Mutational analysis of a minibinder against a pyridoxamine 5'-phosphate oxidase domain protein

A binder at this site must cover exposed aromatic and proline rings while also accommodating nearby backbone groups and charged side chains, which are costly to remove from water. The target is a pyridoxamine 5'-phosphate oxidase N-terminal domain-containing protein from Coriobacteriia, and the binder is a helical protein of 63 residues.

Target sequence: MTNTAAYEALEEIVDYLTGIPAWFLATIDESDATQPRVRPFSFAAAEQGKLWFSTSRDKDVYRELAHNPKFELSGWKPGEYWIVVTGQADLADDASASAALRQAGFEHMAGIGEHHDSPDDDRLVYFSVRNGIAHMRDIDGSERTLTF

Starting binder sequence: MTPVEREAERVLAEYAREFHMDEDEVRQFRANVRRLGMSAEATIEYMRELIAAARSGTGPFNR

Predicted structure:
Amino acid sequence: MTNTAAYEALEEIVDYLTGIPAWFLATIDESDATQPRVRPFSFAAAEQGKLWFSTSRDKDVYRELAHNPKFELSGWKPGEYWIVVTGQADLADDASASAALRQAGFEHMAGIGEHHDSPDDDRLVYFSVRNGIAHMRDIDGSERTLTF
Amino acid sequence: MTPVEREAERVLAEYAREFHMDEDEVRQFRANVRRLGMSAEATIEYMRELIAAARSGTGPFNR
């Protein structure tokens, strides 16, 4: 896959996810591997050839992903395809998050009412996705799969 | 509050029950509706479509 094709795939995913008011990200409970946990997310970005999401160190989802990085998310815009993304969270990649990514995430969180002191607030964590697979299913039953 | 805004709040309560959203998650949903510039009418339509899909079993992988 060329760099342009890979970037276009990530851009499609980010455009889709940022275009809906909420999509849901599922994790495995930190203490019970048989218990799924789910909550809404709304921030996504494409940088450095990777898909990025954000969380906070004081949220359950952070501890859950630190214990088991596997996640699945689902989102739907009525009239368009359904999207499911699976992958593994790379929480250590926070160290490589660019200043632009930190600024964008800070502004997004402020806009949805989550207060942080600055783009460099140490509670904010940006994680990238490893081994990502996006499934897009249209209303007619056709399906596309993208890996990243 | 206008009549369409009251309807949006009623439908939001139904949407939050359908998708098990707590008050903080509803607040974030409202903030994202504002971020996207969605009208009250468009927001009602969005929520109703999602509720209808969930009730009819027409999710992403429900084939």

All structures and binding outcomes are computed predictions, and none has been tested by experiment. Each design is made from the current lead, initially the starting binder, and compared with it. Residues belong to the binder unless marked as the target's.

(1) R27W/E49A changes R27 in helix 2, which grazes target I112 and G113, and E49 in helix 3, which rests on target P78. Applied to this binder, the pair yields tighter predicted binding and is carried forward. W27 lies against target I112 and G113, and A49 against target W76 and P78. Elsewhere, F19 meets target F24, and Y46 hydrogen-bonds to the backbone of target A22. Better nonpolar matching may explain the gain, though neither mutation is isolated.

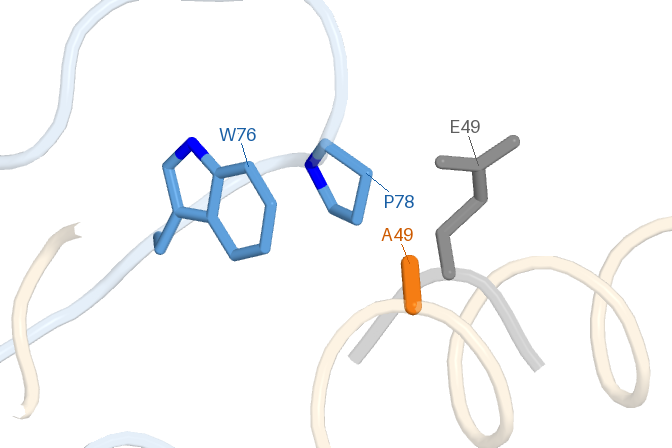
E49A beside target W76 and P78, with the old side chain gray, the new one orange and target residues blue. Each close-up shows one of several predicted models, with close polar atoms joined by dashes; the text follows the consensus of the predictions, so the two can differ.

(2) E25W/L50R replaces E25 in helix 2, against target P40, and L50 in helix 3, against target W76 and P78. Carrying both, the binder is predicted to bind about like the current lead, which is retained. W25 spreads over target F24, V38, R39 and P40, and R50 keeps the leucine's partners. Lost contacts from F19 and V33 may offset the added surface.

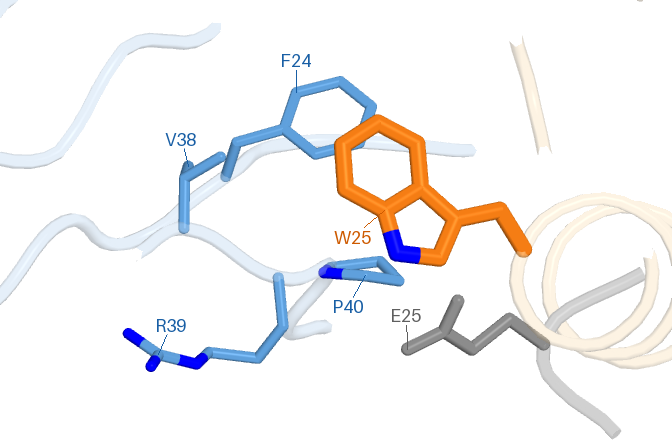
E25W with target F24, V38, R39 and P40.

(3) M21E/A53P/P60D alters loop residue M21, which brushes target F24, A53 in helix 3, on target W76, and P60 in the tail, on target W76 and W82. After these mutations, the binder is expected to bind far more loosely. No reliable bound arrangement emerges. Carboxylates beside aromatic rings and a proline within a helix are both plausible causes.

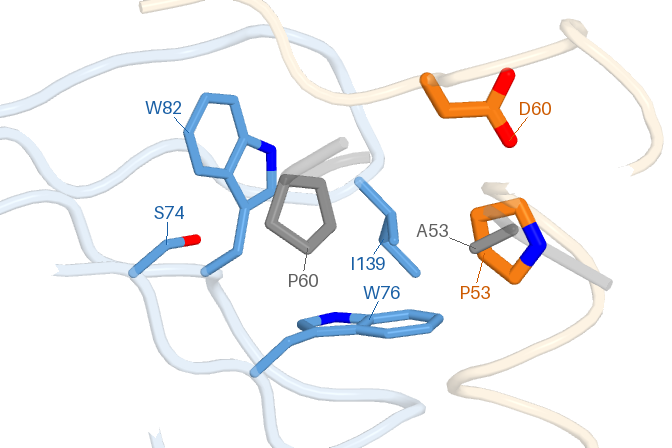
P60D and A53P overlaid on the earlier pose, with target W76, W82 and I139.

(4) E25L/L36R changes E25, on target P40, and L36, which covers target G19, I20 and P21 from helix 2. The variant shows much poorer predicted binding and cannot be placed on the target with confidence. Burying a charge where leucine sat may be costly, but E25L could also contribute.

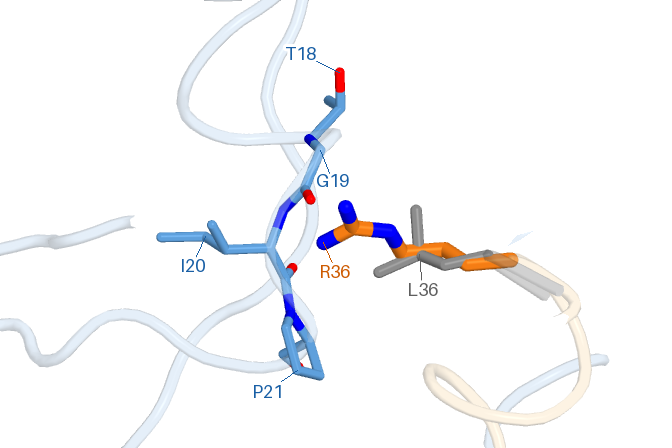
L36R overlaid on the earlier pose, with target T18 through P21.

(5) R35M/Y46I/P60A replaces two hydrogen-bonding residues and the proline on target W76 and W82. R35 bonds to the backbone of target T18 and touches target H108, while Y46 bonds to the backbone of target A22 and touches target P21 and P78. Within the binding region, this combination strongly disfavors binding in the model. The pose is uncertain, perhaps because neither new side chain at 35 or 46 can donate a hydrogen bond.

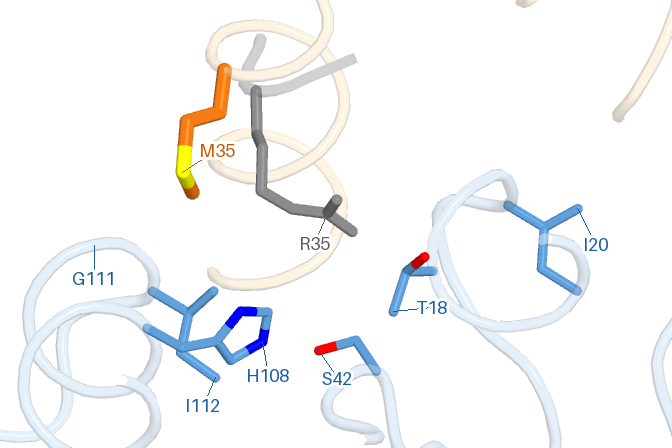
R35M overlaid on the earlier pose, with target T18, H108 and I112.

(6) E25V/P60Y exchanges the glutamate on target P40 and the proline on target W76 and W82. These mutations yield a far looser predicted binder. V25 makes no lasting contact, and Y60 meets target W76 and I139 but not target W82. The F19 contact and Y46 hydrogen bond also disappear. Valine may be too short, and tyrosine may reshape the tail.

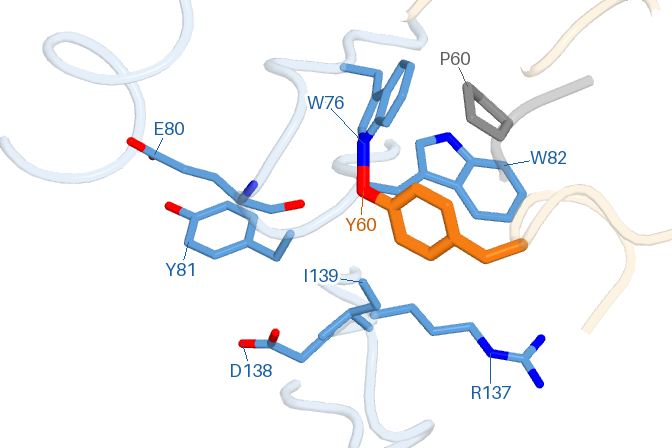
P60Y with target W76, W82 and I139, the old binder overlaid on the new pose.

(7) D24E/W27A/A42E trims W27, which lies on target I112 and G113, and changes D24 in helix 2 and A42 in helix 3, neither in regular contact with the target. Carrying all three, the binder is predicted to bind better and becomes the current lead. A27 and E42 make no lasting contact, and E24 approaches the like charge of target E114. The contacts do not explain the gain, but W27 appears dispensable.

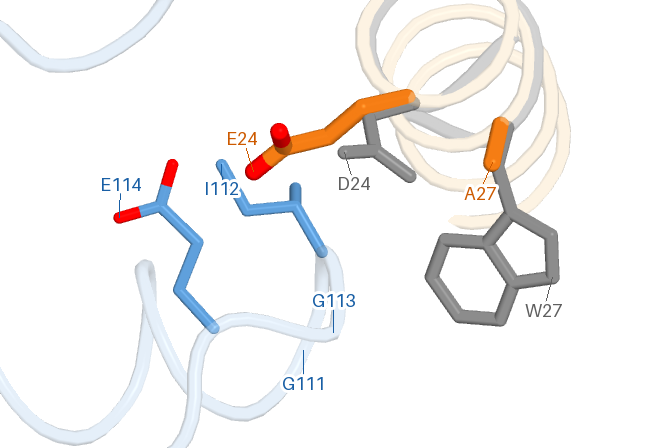
W27A and D24E with target G111 through E114.

(8) A31S/R35A/L36Q alters three helix 2 residues: A31 on target I112, R35 at target T18 and H108, and L36 over target G19 through P21. After these mutations, much looser binding is expected. The binder shifts, S31 only skims the surface, A35 is disengaged, and Q28 loses its hydrogen bond to target E114. Q36 takes over the bond to the target T18 backbone, apparently without making up for the losses.

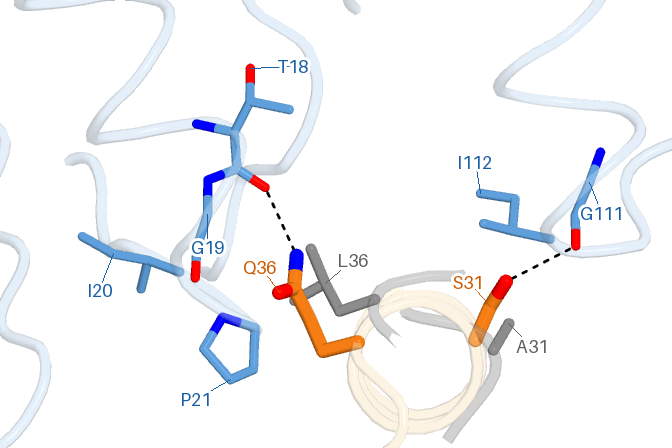
L36Q and A31S with target T18 through P21, G111 and I112.

(9) M21F/E25W places aromatic rings where M21 touches target F24 and E25 touches target P40. The variant shows far poorer computed binding. Both rings contact target F24, while F19 loses it and Q28 leaves target I112. W25 makes the same contacts in design 2 without a net penalty, so F21, or crowding between the rings, may be responsible.

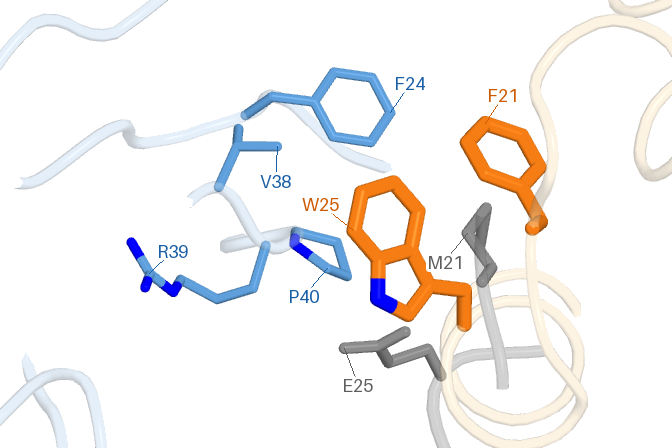
E25W and M21F with target F24, V38, R39 and P40.

(10) E24Y/F29V changes E24, near target E114, and F29, which rests on target P21 from helix 2. The pair has a roughly neutral influence on predicted binding and is not kept. Y24 lies against target E114 and hydrogen-bonds to it, and M21 reaches target P40, but V29 only brushes target P21 and A22. Gains and losses may cancel.

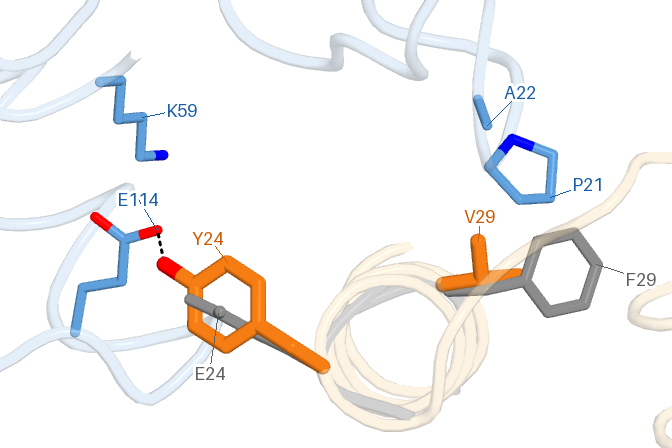
E24Y and F29V with target P21, A22, K59 and E114.

(11) N32F/F61Q replaces N32 in helix 2, which hydrogen-bonds to target S42 and the target P21 backbone, and F61 in the tail, which lies on target W82, I83 and V84. Applied to the current lead, the pair yields a much looser predicted binder with no dependable pose. Phenylalanine cannot supply those hydrogen bonds, and glutamine offers less nonpolar surface, so either could be the cause.

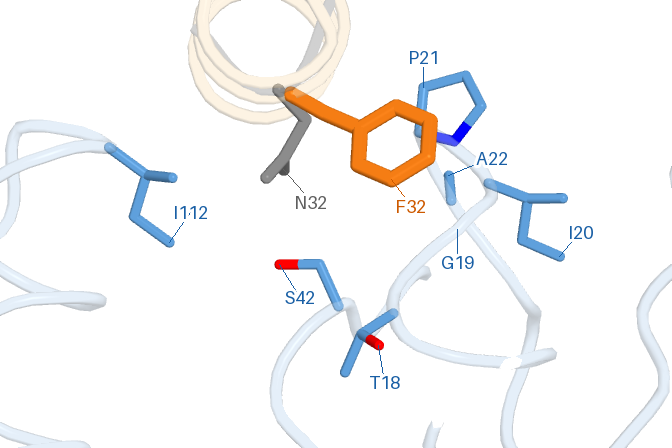
N32F overlaid on the earlier pose, with target P21, A22 and S42.

(12) F29L/S56G changes F29, on target P21, and S56 in helix 3, which has no persistent target partner. Carrying both, the binder binds better in the model and becomes the current lead. L29 keeps target P21, and G56 remains out of contact. M21 gains target P40, F61 gains target W76, and R63 forms a salt bridge with target E72. Leucine may seat more easily than phenylalanine while reaching farther than valine, and glycine may let the tail settle.

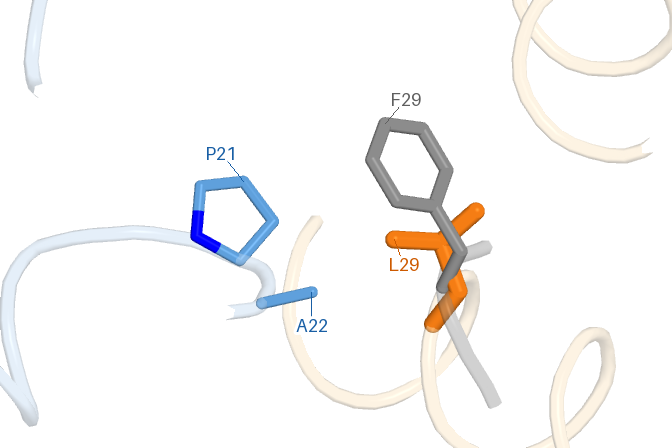
F29L with target P21 and A22.

(13) R35S/L50F shortens the residue bonded to the target T18 backbone and enlarges the one on target W76 and P78. After this exchange, the binder is expected to bind far more loosely, and its position on the target is unresolved. Serine probably cannot span the distance that arginine does, and the rigid ring at 50 may fit poorly.

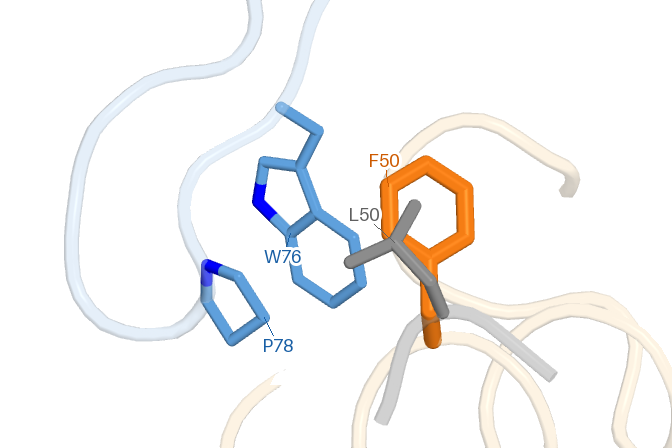
L50F with target W76 and P78.

(14) F19V/Y46V replaces F19 in helix 1, on target F24, and Y46 in helix 3, on target P21 and P78. The variant shows much poorer predicted binding. V19 still touches target F24, but V46 retains only target P78, and R63 loses target E72 and W82. Valine seems too small to bridge the two prolines, and its branched side chain may also weaken the helices.

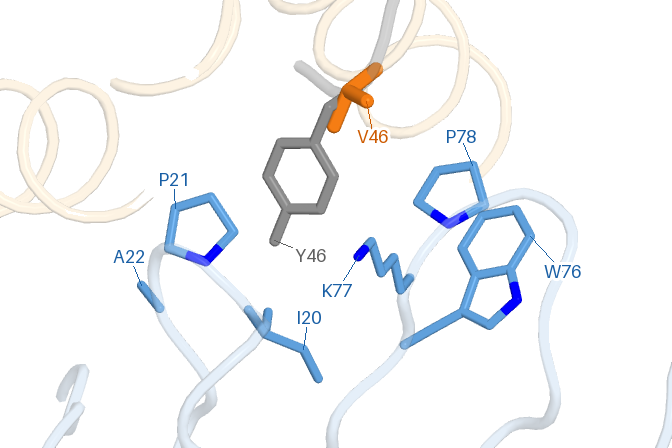
Y46V with target P21, A22, W76 and P78.

(15) Q28Y/N32L/A49F alters Q28 in helix 2, now bonded to the target H108 backbone and touching target I112, together with N32, bonded to target P21 and S42, and A49, on target P78. Within the binding region, these mutations strongly disfavor modelled binding, and no credible complex forms. As in design 11, position 32 cannot make its side-chain hydrogen bonds, although the added rings may also clash.

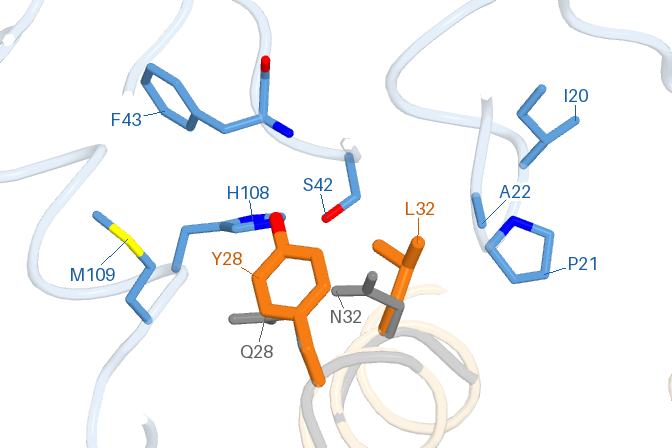
Q28Y and N32L overlaid on the earlier pose, with target P21, S42 and H108.

(16) E25D/Q28K shortens the acid on target P40 and puts a cation in place of the glutamine at target H108 and I112. The pair yields a far looser predicted binder. D25 keeps target P40, and K28 forms a salt bridge with target E114 but sits near target K59 and lacks the backbone bond. F19 also leaves target F24. Repulsion and lost contacts plausibly outweigh the new ion pair.

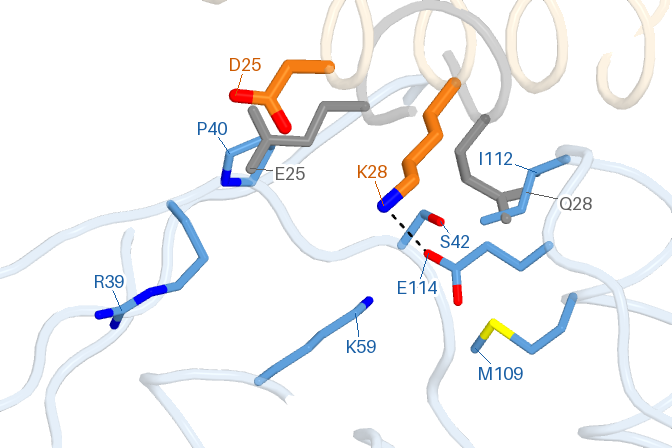
Q28K and E25D with target P40, K59, I112 and E114.

(17) E25L/L50I makes the residue on target P40 nonpolar and moves the branch point of the one on target W76 and P78. Carrying both, the binder is predicted to bind much worse than the current lead. Both positions keep their partners, yet F19 and M21 lose target F24, and M21 loses target P40. E25 may help position the neighboring loop, although L50I cannot be excluded.

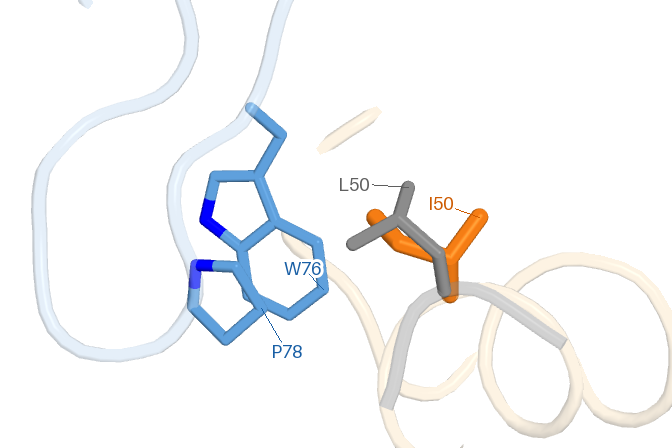
L50I with target W76 and P78.

(18) E25A/L29M changes the residues resting on target P40 and P21, respectively. After these mutations, far looser binding is expected. Both contacts persist, but M21 again parts from target F24 and P40. This fits a supporting role for E25, though the greater flexibility of methionine at 29 could also matter.

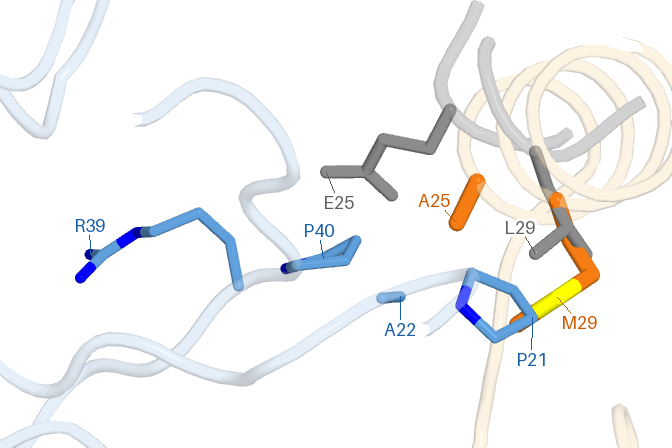
L29M and E25A with target P21, A22, R39 and P40.

(19) E24Q/Q28R/L50F changes E24, now in a salt bridge with target K59, along with Q28, at target H108 and I112, and L50, on target W76 and P78. The variant shows much poorer computed binding. Q24 has no regular partner, and R28 pairs with target E114 but lies near target K59. F50 keeps its contacts, while F19 and M21 lose theirs. As in design 16, positive charge near the target's lysine may contribute.

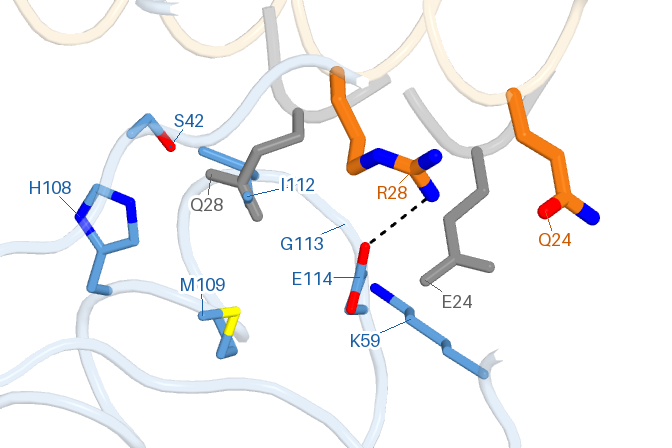
Q28R and E24Q with target K59, H108, I112 and E114.

Design 12 is the best overall. It differs from the start by D24E/R27A/F29L/A42E/E49A/S56G and is predicted to bind far better, with a confidently modelled interface.

Final binder sequence: MTPVEREAERVLAEYAREFHMDEEEVAQLRANVRRLGMSAEETIEYMRALIAAARGGTGPFNR

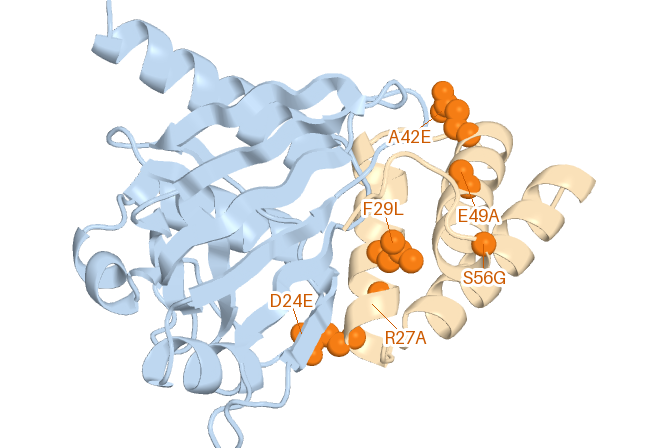
The final complex, with the target pale blue, the binder pale orange and side chains that differ from the start as orange spheres.

The predictions favor a binder that surrounds target P21 with nonpolar side chains (L29, V33, L36 and M38) and bridges to target P78 with a large aromatic residue at 46. A49, L50 and A53 cover target W76 and P78, P60 and F61 cover target W76 and W82, and F19 and M21 cover target F24. The favored polar residues are amides at 28 and 32 and arginine at 35, all bonding to the target backbone, with glutamate at 25 against target P40 and with E24 and R63 opposite target K59 and E72. Because the mutations come in groups, the cautions are inferences. The predictions argue against cations at 28, polar or charged residues at 36, loss of hydrogen bonding at 32 or 35, smaller branched residues at 46, replacement of P60, and changes that pull F19 and M21 off the target.